Designing a minibinder for a SKP1-like protein

The target is a SKP1-like protein from Mesangiospermae.

Target sequence: MADNKTGKKITLKSSDGEEFHVPEAAAKLSQTICNLIEDDWDQGFIPLPNVTATILSKVIEYCKKHTEAEEASKKEKSEEGSSSTAQDSSKAPAESLNEFDKNFIEVEQATLFDLILAANYLSVKGLLDLSCQKVADMIKGKSPEEIRKHFNIKNDFSPEEEEEIRRENQWAFD

Starting binder sequence: SSRRRFRRLLRRIRKASEVFSEESDLFEAFWHLLKKIFDILKDDEDGIDGFLFVAEHFLEKVLRKAAASREEAERLRR

Structure prediction before any mutation:
Amino acid sequence: MADNKTGKKITLKSSDGEEFHVPEAAAKLSQTICNLIEDDWDQGFIPLPNVTATILSKVIEYCKKHTEAEEASKKEKSEEGSSSTAQDSSKAPAESLNEFDKNFIEVEQATLFDLILAANYLSVKGLLDLSCQKVADMIKGKSPEEIRKHFNIKNDFSPEEEEEIRRENQWAFD
Amino acid sequence: SSRRRFRRLLRRIRKASEVFSEESDLFEAFWHLLKKIFDILKDDEDGIDGFLFVAEHFLEKVLRKAAASREEAERLRR
């Protein structure tokens, strides 16, 4: 961020009213926000009614880190890659971003699913792919019983409530 | 088969999106996510079976919330 001298700031407002001032380049990793910017949104902020402040802050963190890495990669010309293209032989920056992603997605399951929903709503493809891969990794190699236990499904309704809902919405259930 | 159960689950989610129009964004995101996860898991038979159980449970939970919200809204309109 410090070396982004021409970066414009975009103000995002979460569903619970918290404002975030985000570099335009980072915000544009969201196709949804990119489209809003192109429509000359003029309220001084872009409202995101489907994303809480807690989740939005994490999405912004992801977008900032990936934008910084992308811009750093562009500044390093081929000269440093002495034998190949800079992207192909990128050293610590590419490994650092992979480490960032790995640590970034180590979150509680509820947060993980909220990130999936937010990434889908905001059309942040890299975050959606990262989050879906994490769910798949949690599932691979486990028995069905292990998967059930791992996700720790808790039932917020009584058996009677479940039966009533099932009867009323039979068309939606087996 | 697991593919048959998966397709049935996708149809149920799509129908839920049509019935609960105020929650359609949620159900469409859920449909998309299930599809991506199943594409990743396609060769993991036990993974698919386990995840189908989790996905069906989650759908039930979301449907309960959507139905309760609809009932309360209808009650307030009276």
């Amino acid at each position: 961020m410090a070396d982004n001298k021409t970066g414009k700031k975009i103000t995002l407002k979460s569903s619970d009213g918290e404002e975030f001032h985000v570099p335009e380049a980072a915000a544009k990793l969201s196709q949804t926000i990119c489209n809003l910017i192109e429509d000359d949104w003029d309220q001084g902020f872009i409202p995101l009614p489907n994303v809480t402040a807690t989740i939005l802050s994490k999405v912004i963190e992801y977008c900032k880190k990936h934008t910084e890495a992308e811009e750093a990669s562009k500044k390093e010309k081929s000269e440093e890659g002495s034998s190949s293209t800079a992207q192909d032989s990128s050293k610590a920056p590419a490994e650092s971003l992979n480490e960032f992603d790995k640590n970034f997605i180590e979150v509680e399951q509820a947060t993980l699913f909220d990130l999936i929903l937010a990434a889908n709503y905001l059309s942040v493809k890299g975050l959606l792919d990262l989050s879906c891969q994490k769910v798949a990794d949690m599932i691979k190699g486990k028995s069905p019983e292990e998967i059930r236990k791992h996700f720790n499904i808790k039932n917020d309704f009584s058996p009677e409530e479940e039966e009533e809902i099932r009867r009323e919405n039979q068309w939606a259930f087996d | 088969s697991s593919r048959r159960r998966f397709r049935r689950l996708l149809r149920r989610i799509r129908k839920a999106s049509e019935v609960f129009s105020e929650e359609s964004d949620l159900f469409e995101a859920f449909w998309h996510l299930l599809k991506k996860i199943f594409d990743i898991l396609k060769d993991d038979e036990d993974g698919i079976d386990g995840f189908l159980f989790v996905a069906e449970h989650f759908l039930e939970k979301v449907l309960r919330k959507a139905a309760a919200s609809r009932e309360e809204a209808e009650r307030l309109r009276r």

Every structure and binding outcome here is a computer prediction, and none has been measured.

1. In the starting binder, our first incumbent, R12 hydrogen-bonds to the backbone of target A172 and touches F173. Binder A29 sits against target L117 and N120, and binder L63 against target A172. Is R12→K + A29→R + L63→Y predicted to bind better, worse or the same? Far worse. The model finds no reliable binding arrangement. Arginine may crowd the space that alanine occupied, but any of these changes could be responsible.

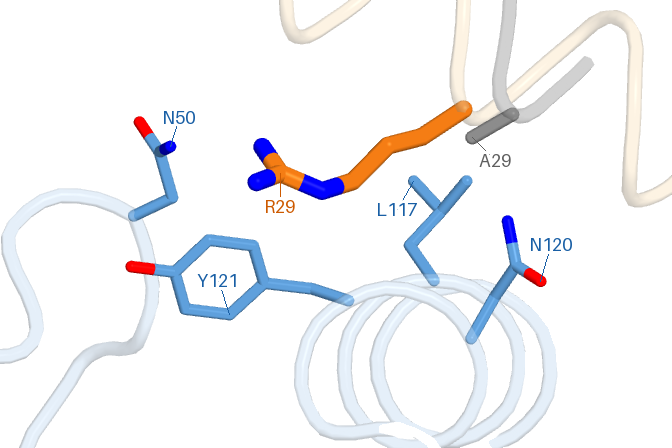
Close-up of A29→R near target N50, L117, N120 and Y121, with the old side chain gray, the new one orange and target residues blue. Throughout, dashed lines are the polar contacts of just the one model drawn; a bond that most other predictions lack is treated as absent in the text.

2. On the binder's second helix, L33 touches target C132, and I40 touches target Q133 and A136. On its third, D46 meets target P144. Which binds more strongly in the model, L33→A + I40→R + D46→E or the incumbent? The incumbent. The variant's position on the target is uncertain. A charged arginine may sit poorly against target A136, though its effect cannot be separated from the others.

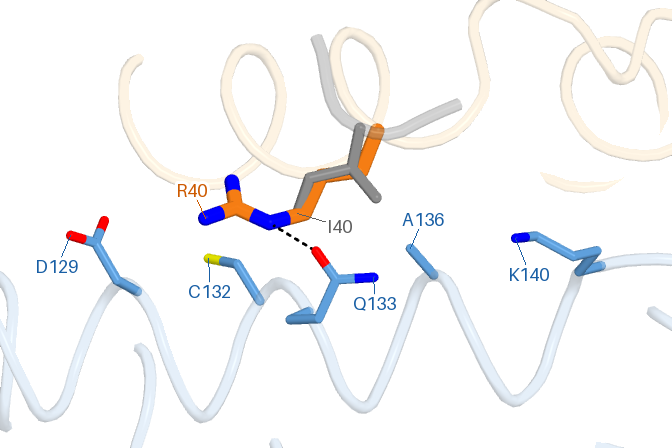
Close-up of I40→R with target D129, C132, Q133, A136 and K140.

3. Binder A16, in the first helix, has no consistent contact with the target. Is the predicted effect of A16→L on affinity positive, negative or null? Strongly negative. No dependable complex emerges, so there are no contacts to explain the loss. The starting binder stays.

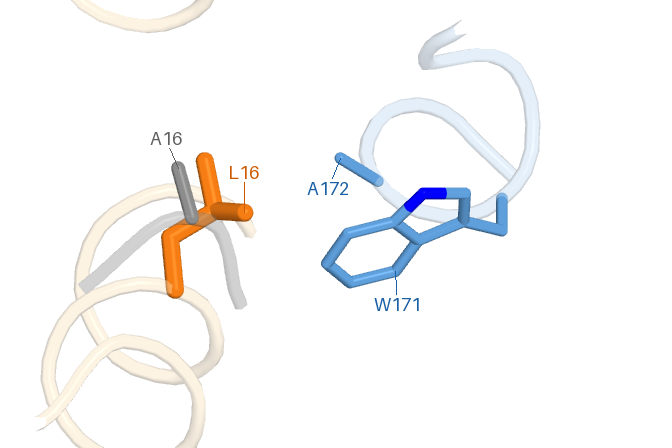
Close-up of A16→L with target W171 and A172.

4. Binder I40 rests on target Q133 and A136, binder F53 on target R148, and binder K65 has no regular partner. Would I40→L + F53→I + K65→R be expected to compromise the binder's hold? Unlikely; the predicted hold tightens, and this becomes the incumbent. L40 adds target C132, I53 adds target P144, and R65 forms a salt bridge with target D114. The binder resettles, losing D44's hydrogen bond to the target backbone but bringing F30 and F58 against target F113, and V54 against target I139. Broader nonpolar contact and the charge pair plausibly both help.

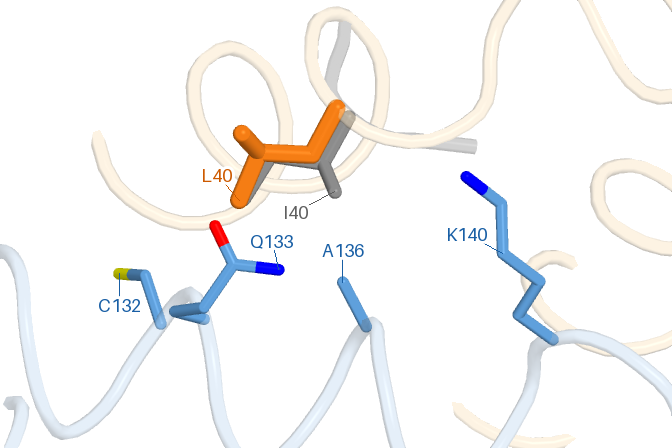
Close-up of I40→L with target C132, Q133, A136 and K140.

5. Binder E60, in the third helix, now lacks a stable target partner. Does E60→R come out better, worse or the same for predicted binding? Worse. R60 reaches target F157 and forms a salt bridge with target E162, which leaves the loss unexplained. An added charge pair does not guarantee a gain.

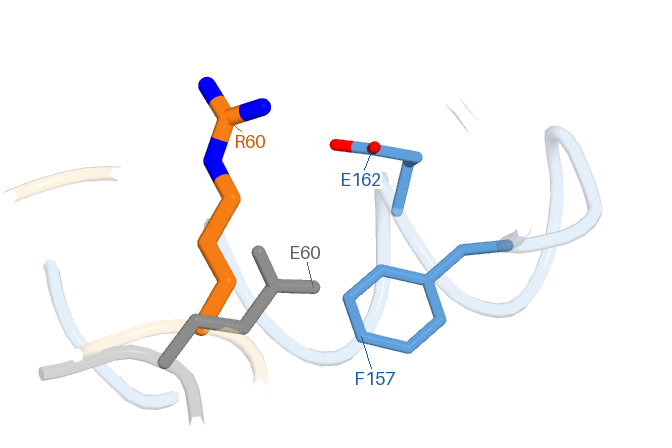
Close-up of E60→R with target F157 and E162.

6. In the incumbent, binder L33 lies against target F113 and I116. How does L33→Y rank against it for predicted binding? The incumbent is far stronger. Tyrosine meets the same residues, but the binder moves on the target. The larger ring probably lacks room in this nonpolar patch.

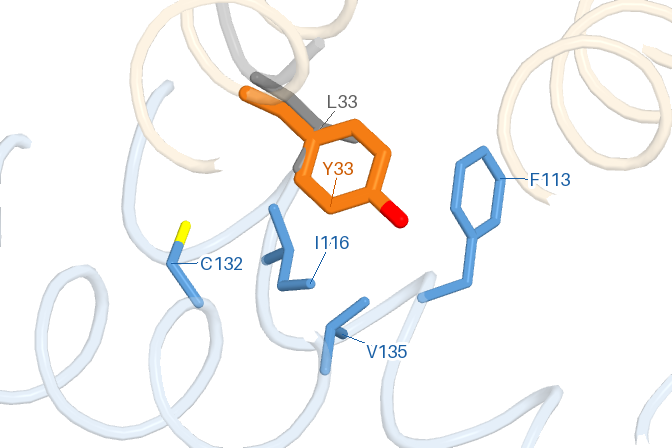
Close-up of L33→Y with target F113, I116, C132 and V135.

7. Take the same leucine, still against target F113 and I116. Is the modelled effect of L33→A on affinity positive, negative or null? Strongly positive, making this the incumbent. A33 only grazes target I116, N120 and C132, while binder A29 gains a backbone hydrogen bond to target N120. A smaller side chain probably lets the helix settle closer. This change also appeared in step 2, where its companions or the earlier binding arrangement may have hidden its value.

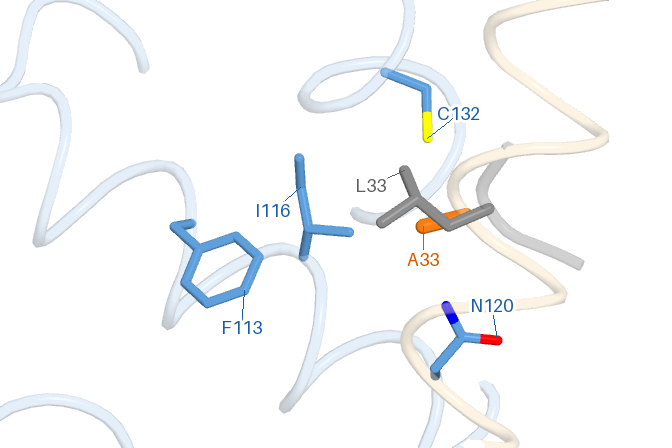
Close-up of L33→A with target F113, I116, N120 and C132.

8. One turn away, binder A29 touches target L117 and N120 and makes that backbone hydrogen bond. Would A29→L be likely to loosen the predicted hold? Yes. L29 keeps the bond but trades target L117 for Y121. Despite gains elsewhere, binder L26 loses target L117 and binder F51 loses target I139. This position also seems to have little room, which fits the arginine result in step 1.

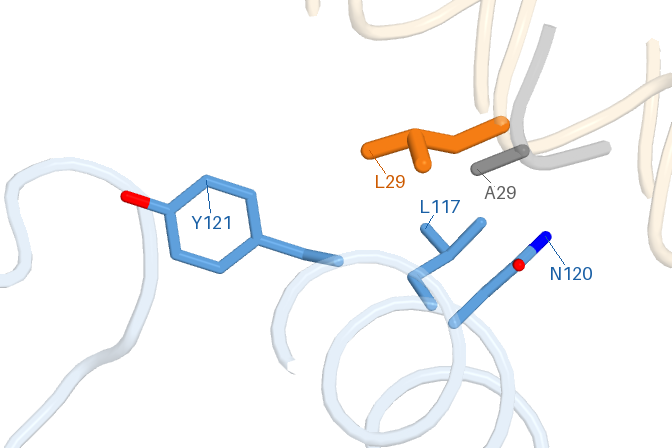
Close-up of A29→L with target L117, N120 and Y121.

9. Binder R12 brushes target W171, A172 and F173, the binder's loop residue D44 skims target K140 and G141, and binder H57 rests on target I153. Is R12→S + D44→N + H57→F predicted to be better, worse or the same? Worse. S12 hydrogen-bonds to the backbone of target A172, N44 stays marginal, and F57 switches to target F151. Binder L59 gains target F173, while binder F51 loses target I139. Those losses of I153 and I139 may matter, but no single change can be blamed.

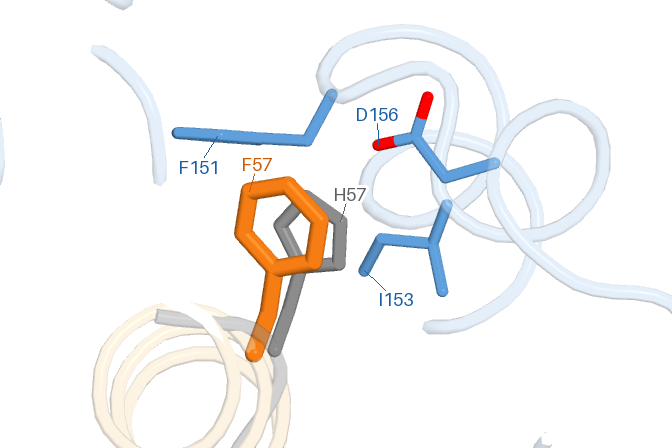
Close-up of H57→F with target F151, I153 and D156.

10. Binder R11 and I13 make no lasting target contact, while binder L26 lies on target L117. Which is predicted to bind more strongly, R11→Y + I13→M + L26→A or the incumbent? The incumbent. Y11 and M13 find no partners, and A26 only brushes target Y121. The binder repositions, bringing its R5 near target R148, a like charge, and pulling its F51 off target I139. Losing the leucine contact and adding repulsion may outweigh new contacts with target F113.

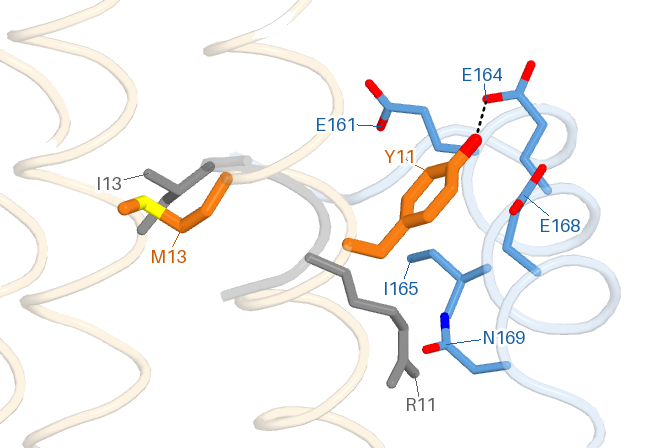
Close-up of R11→Y + I13→M, with the old binder laid onto the new pose, near target E161, E164, I165, E168 and N169.

11. Binder D25 lightly touches target N50 and Y121, and binder E60 grazes target F157 and I165. Binder K36 lies along target L128 and C132 and forms a salt bridge with D129. Is the computed effect of D25→W + K36→I + E60→R on affinity positive, negative or null? Positive, and all three changes enter the incumbent. W25 rests against target N50 and Y121, I36 keeps target L128 and C132 without the salt bridge, and R60 just reaches target I165. Binder L40 loses target C132. Since E60→R alone hurt in step 5, the new nonpolar side chains are the likelier source of the gain.

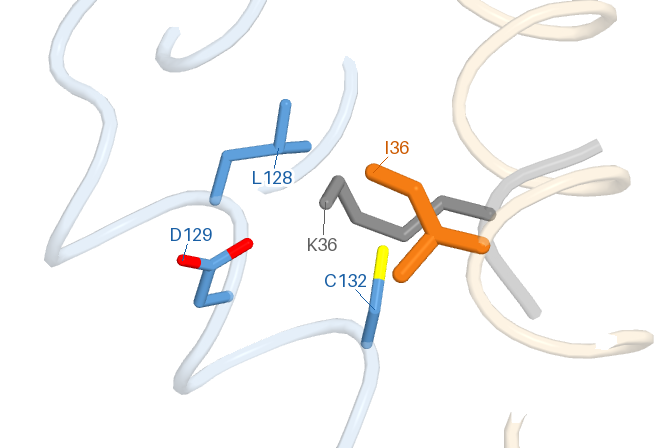
Close-up of K36→I with target L128, D129 and C132.

12. Binder I36 covers target L128 and C132, binder R60 grazes target I165, and binder R65 pairs with target D114. Would I36→G + R60→E + R65→T compromise the modelled hold? Yes, severely. The model can no longer place the binder reliably. Glycine removes a nonpolar side chain and tends to destabilize helices, while threonine cannot form the salt bridge; either could contribute.

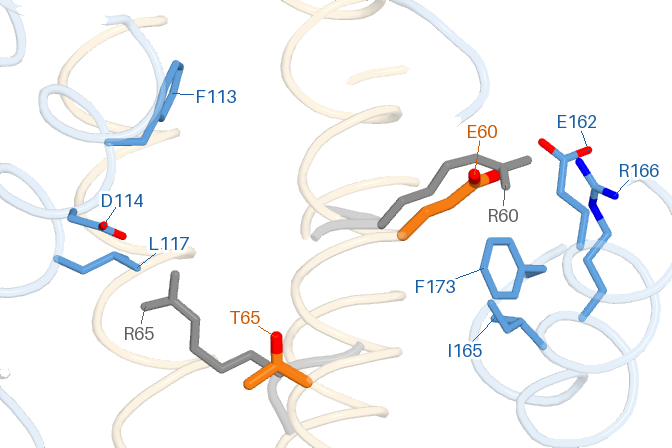
Close-up of R60→E + R65→T with target F113, D114, L117, E162, I165, R166 and F173.

13. Binder R12, V19 and L26 touch target F173, W171 and L117, respectively. Is predicted binding better, worse or the same with R12→T + V19→A + L26→Y? Far worse. T12 moves to target A172 and hydrogen-bonds to its backbone, while A19 and Y26 keep their partners. Such modest differences in contact do not explain so large a drop.

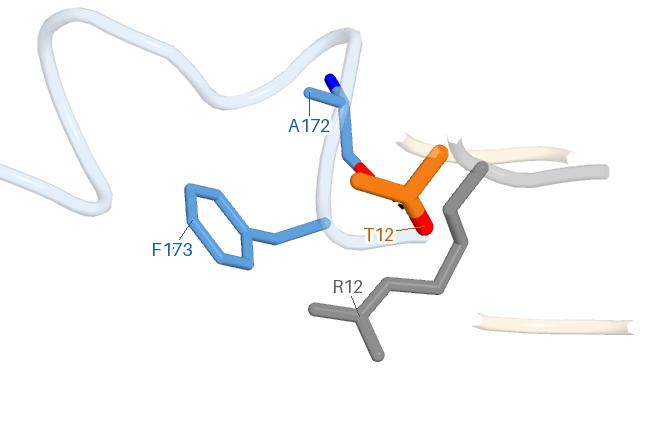
Close-up of R12→T with target A172 and F173.

14. Binder K15 touches target D174, binder A16 skims target A172, and binder H32 lies against target N120 and hydrogen-bonds to it. How does K15→R + A16→L + H32→N rank against the incumbent in predicted strength? They look about equivalent, so the incumbent stays. R15 and L16 have no consistent partners, but N32 keeps the hydrogen bond and binder R65 adds target F113. A16→L was very costly in step 3, so its effect seems to depend on the surrounding design.

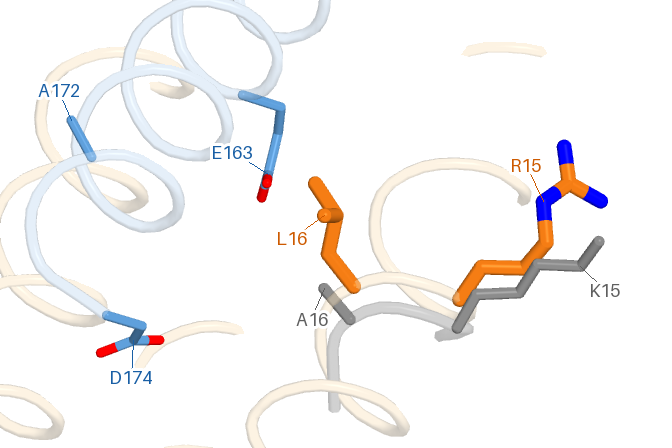
Close-up of K15→R + A16→L with target E163, A172 and D174.

15. Binder L63, in the third helix, makes only glancing contact with target N169. Is the expected effect of L63→R on affinity positive, negative or null? Essentially null, and it is not kept. R63 forms a salt bridge with target E164, and binder R60 forms one with target E161. As in step 5, charge pairs with this acidic stretch bring no gain, perhaps because water competes for them.

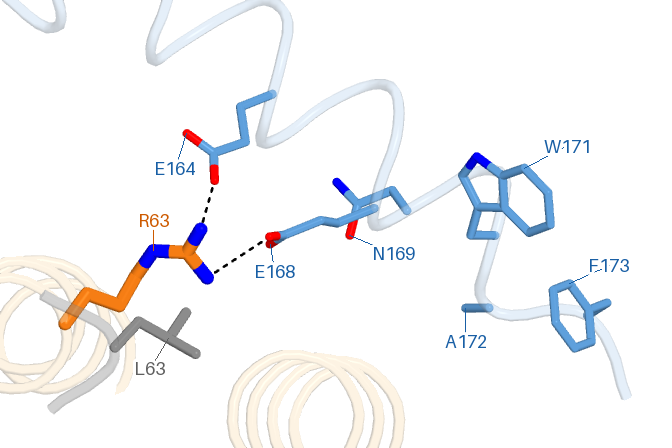
Close-up of L63→R with target E164, E168, N169, W171, A172 and F173.

16. Binder W25 meets target N50 and Y121, binder V54 meets target I139 and F151, and binder H57 meets target I153. Would W25→S + V54→Y + H57→I weaken the predicted hold? Unlikely; it stays about the same, and the incumbent remains. S25 keeps only faint contact, Y54 adds target V135, and I57 switches to target R148. Binder A29 gains target Y121 and binder R64 gains target F157, while binder F51 loses target I139. Gains and losses may cancel, or the tryptophan may contribute little.

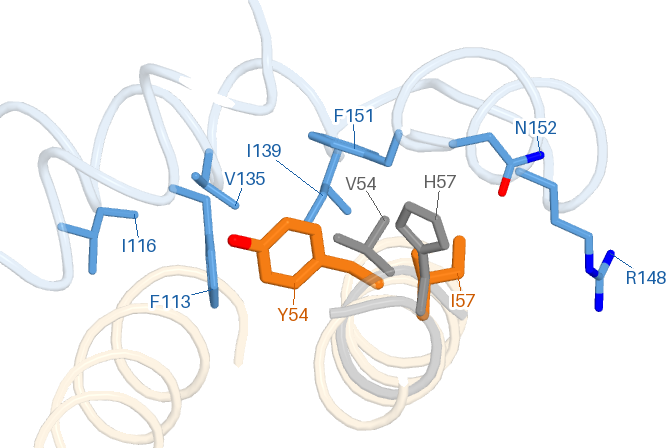
Close-up of V54→Y + H57→I with target F113, I116, V135, I139, R148, F151 and N152.

17. Binder L41 lies against target A136, I139 and K140, binder F58 against target F113 and F151, and binder R60 grazes target I165. Does the model rate L41→Q + F58→H + R60→E as better, worse or the same for binding? Worse. Q41 hydrogen-bonds to the backbone of target A136 but loses I139 and K140. H58 loses target F151, and E60 only brushes target F157. More polar side chains probably suit this largely nonpolar surface poorly.

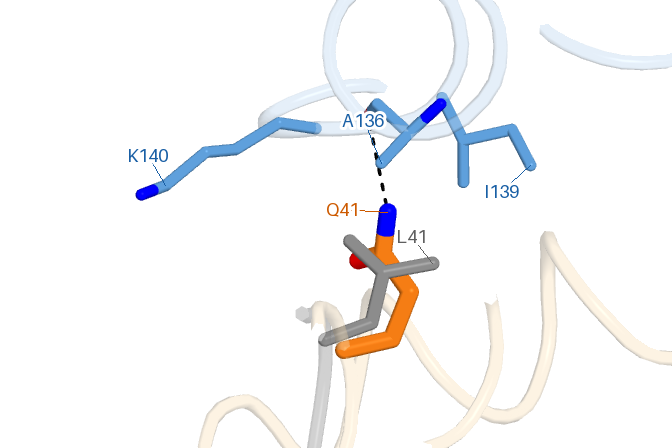
Close-up of L41→Q with target A136, I139 and K140.

The best design overall comes from step 11 and is predicted to bind far better than the start. It carries D25→W + L33→A + K36→I + I40→L + F53→I + E60→R + K65→R.

Final binder sequence: SSRRRFRRLLRRIRKASEVFSEESWLFEAFWHALKIIFDLLKDDEDGIDGFLIVAEHFLRKVLRRAAASREEAERLRR

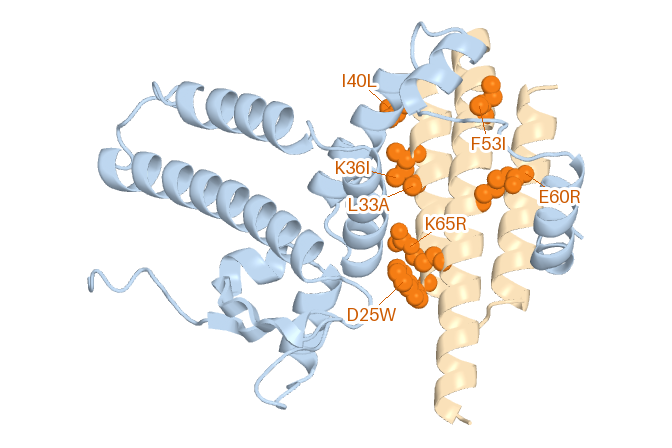
The final complex, with the target pale blue, the binder pale orange and side chains that differ from the start as orange spheres.

The predictions favor a broad nonpolar face formed by the binder's second and third helices. Binder I36, I37, L40 and L41 follow the target from L128 to K140. Binder F30, F58 and V62 gather around target F113, and binder L26 covers target L117. Binder F51, I53 and V54 together engage target I139, P144, I147 and F151, while V19 and F20 meet target W171. Within this face, the clearest preference is for alanine at binder positions 29 and 33, the only support that comes from comparing single changes.

The favored polar contacts are a hydrogen bond from binder position 32 to target N120 and a salt bridge from binder R65 to target D114, though neither is tested alone. The predictions argue against bulk at positions 29 and 33 and, less directly, against glycine at 36 or polar replacements at 40, 41 and 58. They give no reward for extra salt bridges to target E161, E162 or E164.